Interface edits in a minibinder against an SsgA family regulator

The target was an SsgA family sporulation and cell division regulator from Streptomyces.

Target sequence: MTAAVEQYTRARVLGDSTELPSIPVALRYDPGSGPDTVRLAFSGEGGNDWTFSRALLEEGLRAPAGTGDVRVWPCGRVQTVMEFHARGDVVMIQLDSSALLRFLRRTYDATAQYEAVSTGTAAPTVGVTQVAQRAVGSPRA

Starting binder sequence: SLYKEVLGLIEELGVFDEPKKVLKKLRKAFKKFVKAAEAKVAAAGPEGMNKSEEKIAAKLKKAIEEALDKGDDEAFKYLVERYAEVMGMQQ

Predicted starting complex, target first:
């Protein structure tokens, strides 16, 4: 199975309208495409998907981290704030630190699982690139 | 400094039996701190803050005011520290 991690949580948007409730946030990690990075999306519409360092997220749970487009800092004993900066605009969200810690733990488990499969894999058969597509297309079986 | 006065009042919230009185002092001290911080930025002119910093500062100010209105003191120190950093007022 894939080692990819997907976790949903809720976040509060800070410093905007007081009528904005919590919003859903998706946290994603794929060790096959980027073992050192994580992704965050806080909208079902496109354009709100952010990629940043897993180390940045982990550091930000303990002390303010980040000097670029993404900053992460603890805000109380159980909350964490993330800032997302783009083209002179900013979104600031507050999330439960426990949700971020659980996500990070899951990402490290996924990294270990991916590395174990990659180091334990037998050498692939050389030169076989197209063979399965014709066989799969026959519904007569 | 005004920054340290605000931080001191935040610490008092966890100690005294009269949190509403401390909150009134904290709100007043925070308003004075904001006034000083905004004056500093204005005196620095256009090179004092970029657009993103202006927006995050405004959002932080609003988040702090909302926390004061609700009496939610758990995050005050962290929000104020980030605001002070953005405004260059961490003295």
């Amino acid at each position: 199975m894939t080692a990819a991690v997907e976790q949903y949580t809720r976040a509060r948007v800070l410093g905007d309208s007081t009528e904005l409730p919590s919003i859903p946030v998706a946290l994603r990690y794929d060790p096959g495409s980027g073992p050192d990075t994580v992704r965050l999306a806080f909208s079902g519409e496109g354009g709100n998907d952010w990629t940043f360092s897993r180390a940045l997220l982990e550091e930000g749970l303990r002390a303010p981290a980040g000097t670029g487009d993404v900053r992460v800092w603890p805000c109380g004993r159980v909350q964490t704030v993330m800032e997302f900066h783009a083209r002179g605009d900013v979104v600031m969200i507050q999330l439960d630190s426990s949700a971020l810690l659980r996500f990070l733990r899951r990402t490290y488990d996924a990294t270990a699982q991916y590395e174990a499969v990659s180091t334990g894999t037998a050498a692939p058969t050389v030169g076989v690139t197209q063979v399965a597509q014709r066989a799969v297309g026959s519904p007569r079986a | 400094s005004l920054y340290k006065e605000v931080l001191g009042l935040i610490e008092e919230l966890g100690v005294f039996d009269e949190p509403k009185k401390v909150l009134k002092k904290l709100r007043k001290a925070f308003k004075k701190f904001v006034k000083a911080a905004e004056a500093k930025v204005a005196a620095a002119g256009p090179e004092g803050m970029n657009k993103s910093e202006e927006k995050i500062a405004a959002k932080l100010k609003k988040a702090i005011e909302e926390a004061l209105d609700k009496g939610d003191d758990e995050a005050f120190k962290y929000l104020v520290e980030r605001y002070a950093e953005v405004m260059g007022m961490q003295q």

None of these binders was made or assayed; their structures and binding outcomes are all computed predictions.

1. K to H at position 55 with R to N at position 82 was a large predicted regression from the reference, the best design so far, here the starting binder. Binder K55 had formed a salt bridge with target D89, while binder R82 had lain against target R71 and W73 and paired with E83. The variant had no reliable pose. Both new side chains are shorter and largely uncharged, so lost charge pairing was a plausible cause.

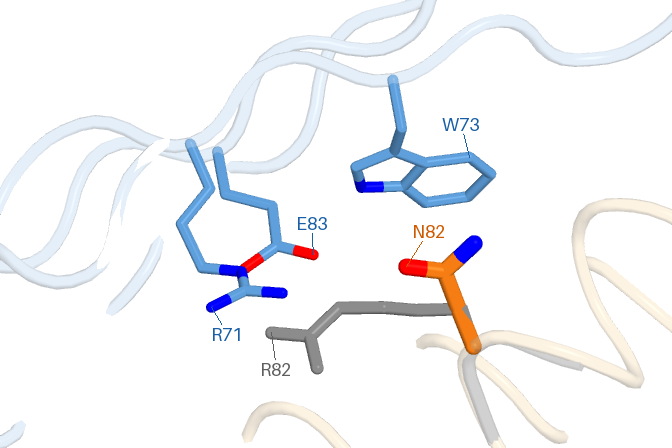
R to N at position 82, overlaid on the reference pose, with the old side chain gray, the new one orange and target R71, W73 and E83 blue. The close-ups each come from a single predicted structure, whose polar contacts are dashed; only those that persist from model to model count as bonds in the text.

2. With K to F at position 59 and Y to I at position 78, predicted recognition of the target was far poorer. Binder K59 had touched target G15 and V90 and paired with D16, and binder Y78 had covered target W73 through G76. No convincing complex emerged. Phenylalanine cannot form a salt bridge and isoleucine lacks a broad ring, so either edit could have contributed.

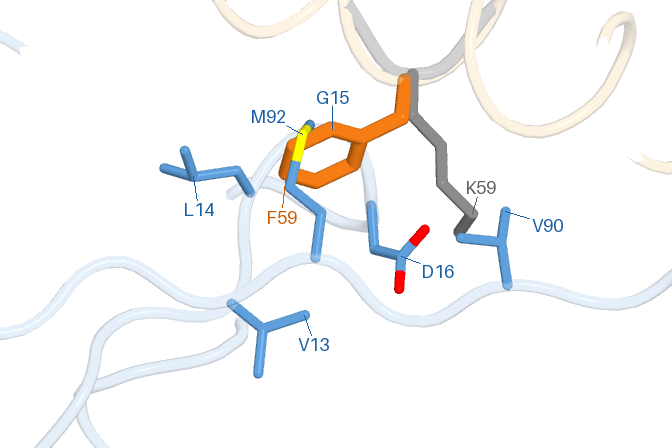
K to F at position 59, overlaid on the reference pose near target G15, D16 and V90.

3. Under K to H at position 55 and K to Y at position 59, modelled binding was much worse. These lysines had paired with target D89 and D16, respectively, and the variant could not be placed reliably. The result suggested that positive charge suited at least one of these acidic sites.

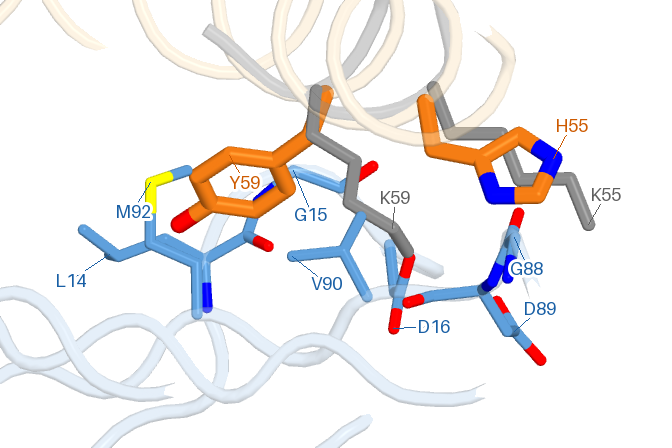
K to Y at position 59 and K to H at position 55, overlaid on the reference pose near target D16, D89 and V90.

4. Relative to the reference, K to S at position 55 with Y to K at position 78 left the predicted interaction about as strong. Binder S55 hydrogen-bonded to target D89 in place of the salt bridge. Binder K78 still lay against target W73 and C75, presumably through its hydrocarbon stem. Neither original side chain appeared indispensable, but the edits were not kept.

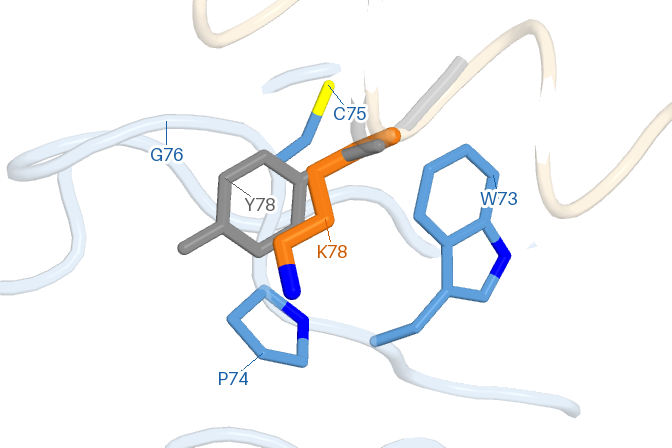
Y to K at position 78, beside target W73, P74, C75 and G76.

5. With K to Y at position 51 and K to H at position 62, the binder was predicted to perform much like the reference. Binder Y51 rested on target G88, which the lysine had only grazed. Binder H62 kept the contact with target G15, hydrogen-bonded to its backbone and reached D16. The extra contacts brought no evident gain, and the reference stood.

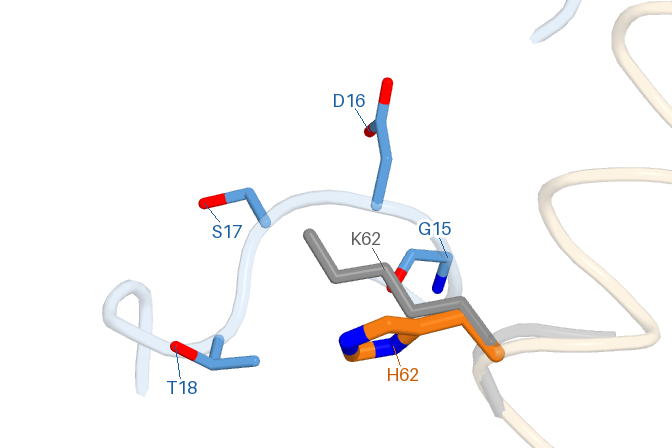
K to H at position 62, beside target G15, D16, S17 and T18.

6. I to W at position 56 with R to Y at position 82 was predicted to be highly detrimental to binding. Binder I56 had sat against target strand residues E83, V90 and M92. Tryptophan may have been too bulky there, and tyrosine could not replace the charge that binder R82 had offered target E83. Without a dependable pose, both ideas remained inferences.

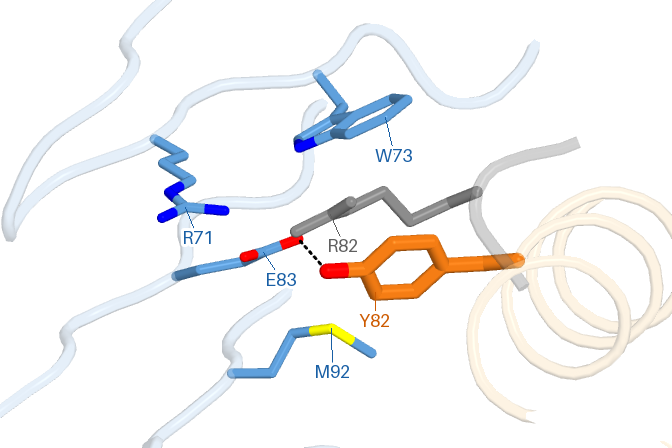
R to Y at position 82, with target R71, W73, E83 and M92.

7. S to E at position 52 with A to S at position 58 was a predicted regression from the reference. Binder E52 still touched target G88 but lacked the serine's hydrogen bond to target H85. Binder position 58 made no lasting target contact in either form. The missing bond may have mattered, as may serine's weaker tendency than alanine to form a helix.

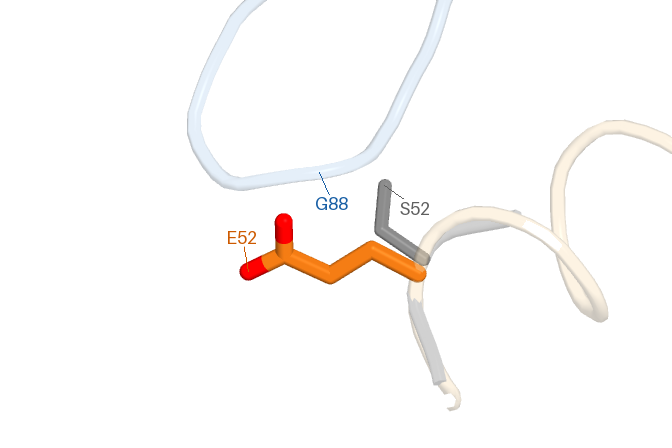
S to E at position 52 near target G88, with the old binder overlaid on the new pose.

8. In the variant with A to E at position 29 and K to E at position 55, computed recognition of the target was poorer. Binder position 29 had no stable target contact before or after. Binder E55 lost the salt bridge to target D89 and only brushed G88, which binder S52 no longer rested on. Since serine had been tolerated at position 55, repulsion between the acids was a reasonable explanation.

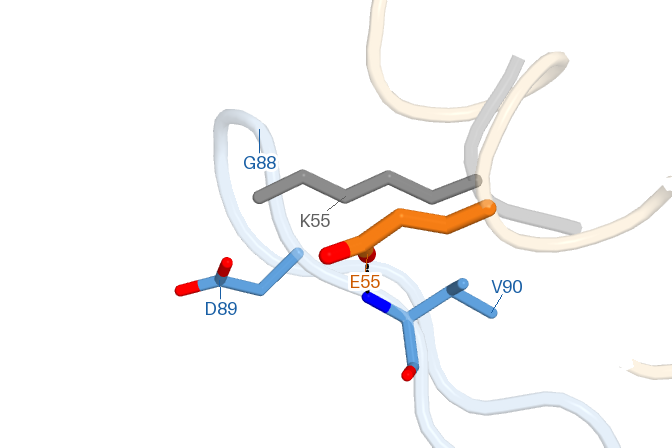
K to E at position 55, near target G88, D89 and V90.

9. Under K to R at position 55 and R to Y at position 82, predicted binding was far worse. No trustworthy pose was found. Arginine preserved the positive charge that had faced target D89, so suspicion fell mainly on removing binder R82 from its site on target W73 and E83.

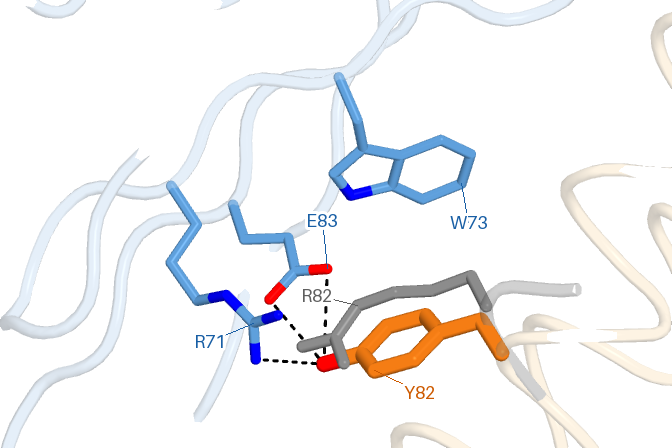
R to Y at position 82, near target R71, W73 and E83.

10. Relative to the reference, K to Y at position 62 with R to F at position 82 made the modelled interaction much weaker. Binder K62 had rested on target G15, and the variant's contacts could not be assigned reliably. An aromatic ring at binder position 82 might seem a good partner for target W73, but apparently it did not substitute for arginine's reach and charge.

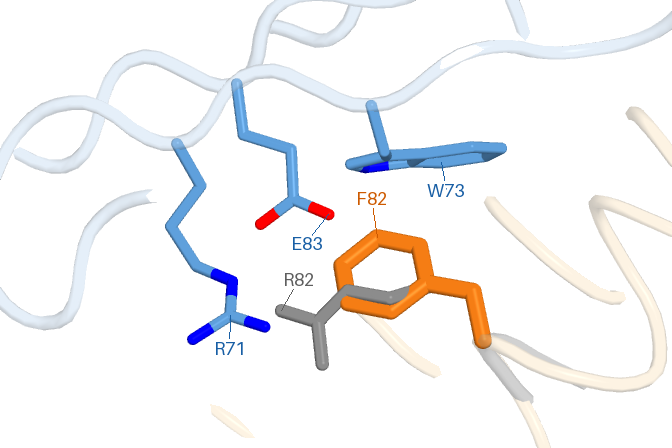
R to F at position 82, overlaid on the reference pose near target R71, W73 and E83.

11. With S to E at position 52 and Y to D at position 78, the binder was predicted to outperform the reference, and both edits were carried forward. Binder D78 gave up target W73, stayed against P74 and C75, and hydrogen-bonded to the G76 backbone; a short carboxylate suits an exposed loop amide. Binder E52 kept the hydrogen bond to target H85 and lay against H85 and V90, while binder K59 gained target M92. E52 had also appeared in the poorer variant 7, making D78 the likelier contributor, although E52 sat differently here and the edits may have cooperated.

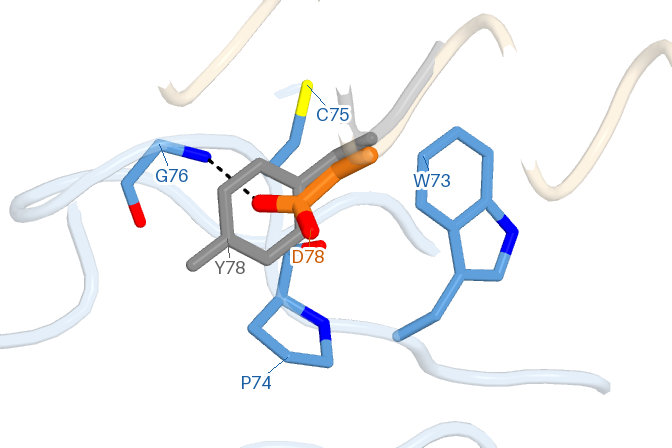
Y to D at position 78, beside target W73, P74, C75 and G76.

12. E to Q at position 52 with R to N at position 82 was a steep predicted regression from the new reference. The variant had no credible pose. Glutamine could in principle still hydrogen-bond to target H85, so losing the contacts of binder R82 with target R71, W73 and E83 seemed the greater cost.

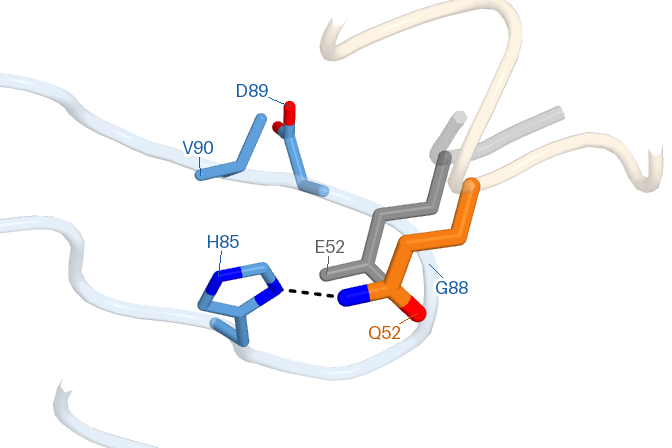
E to Q at position 52, near target H85, G88, D89 and V90.

13. In the variant with K to N at position 62 and E to Y at position 85, predicted recognition was far poorer. Binder N62 stayed on target G15 and bonded to its backbone, much as the tolerated histidine had. Binder Y85 lost the glutamate's salt bridge to target R71 and found no stable partner, which was probably the more harmful edit. Elsewhere, binder E52 left target H85 for the G88 backbone, binder I56 gained target E83 and H85, and binder K59 lost target M92.

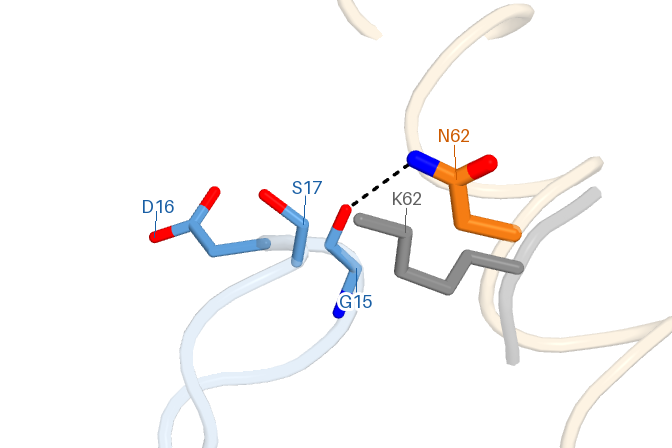
K to N at position 62, beside target G15, D16 and S17.

14. Under E to N at position 52 and D to M at position 78, computed binding was worse. Binder N52 left target H85 and bonded to the backbone of A86 and D89. Binder M78 spread across target P64, W73, P74 and C75 but lost the hydrogen bond to G76. Broader nonpolar contact apparently did not make up for the original polar bonds.

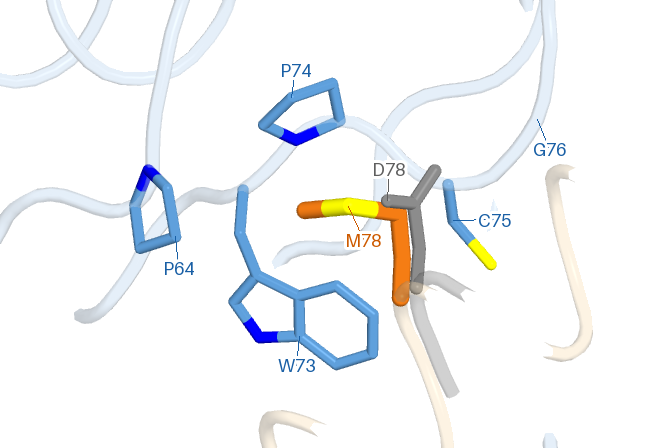
D to M at position 78, with target P64, W73, P74, C75 and G76.

15. Relative to the reference, K to I at position 55 with R to D at position 82 made the predicted interaction far weaker. The binder could not be positioned with confidence. The edits removed the positive partners of target D89 and E83, and binder D82 may also have repelled target E83.

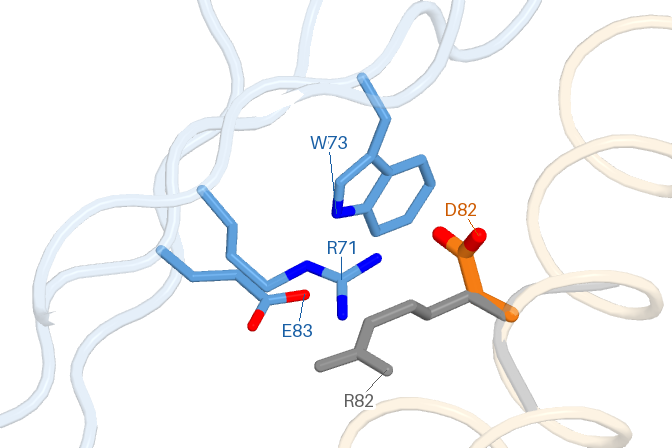
R to D at position 82, overlaid on the reference pose near target R71, W73 and E83.

16. With K to H at position 55 and L to Y at position 60, the binder was predicted to fall far short of the reference. Binder H55 exchanged the salt bridge to target D89 for a hydrogen bond. Binder L60 had contacted target W73 and M92, whereas Y60 kept M92, lost W73 and hydrogen-bonded to target E83. The pose shifted, taking binder E52 off target H85 and binder I56 off target M92. The larger, more polar tyrosine may have fitted the leucine's site poorly.

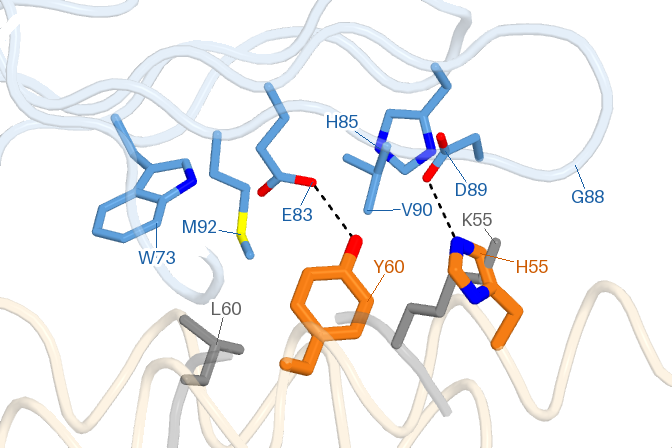
L to Y at position 60 and K to H at position 55, with target W73, E83, H85, D89 and M92.

17. I to R at position 56 with F to L at position 76 was predicted to benefit binding, and both edits were kept. Binder I56 had touched target V90 and M92; R56 retained M92 and formed a salt bridge with target E83, despite the like charge of target R71 nearby. Binder R82 left target E83 and R71, stayed on W73 and gained P64. Arginine's long stem and charged tip plausibly suited this mixed surface. Binder position 76 had no persistent target contact, though an indirect contribution could not be excluded.

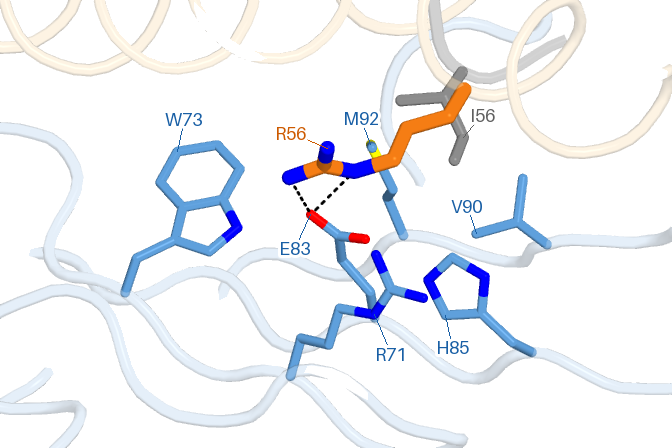
I to R at position 56, with target R71, W73, E83, V90 and M92.

Variant 17 was the best design overall, with a confidently modelled interface and far better predicted binding than the start. It carried S to E at position 52, I to R at position 56, F to L at position 76 and Y to D at position 78.

Final binder sequence: SLYKEVLGLIEELGVFDEPKKVLKKLRKAFKKFVKAAEAKVAAAGPEGMNKEEEKRAAKLKKAIEEALDKGDDEALKDLVERYAEVMGMQQ

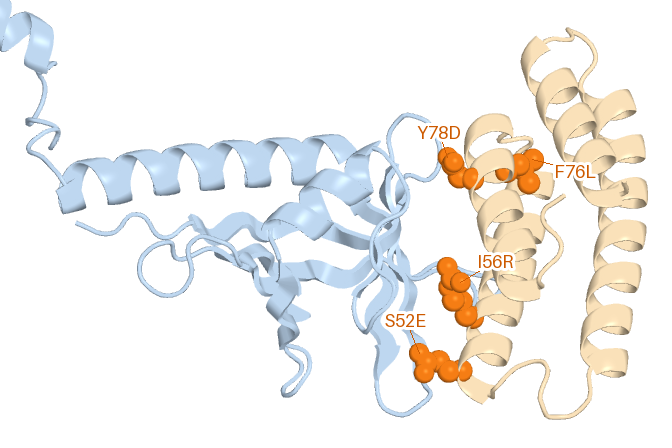
The final complex, with the target pale blue, the binder pale orange and side chains that differ from the start as orange spheres.

The predictions favored a binder whose third and fourth helices covered target W73 and M92 and matched the surrounding charges. Binder L60 and L79 supplied the nonpolar centre. Around it, positive binder K55, R56 and K59 met target D89, E83 and D16, respectively, while acidic binder E85 and the unedited E74 met target R71 and R77. The preferred hydrogen-bonding side chains were binder E52, for target H85, and binder D78, for the target G76 backbone.

The predictions disfavored every variant that replaced binder R82. They also argued against an acid at binder position 55, bulky aromatics at 56, 59 or 60, and loss of the acid at 85. Because the edits came in pairs, each preference at a single position remained an inference.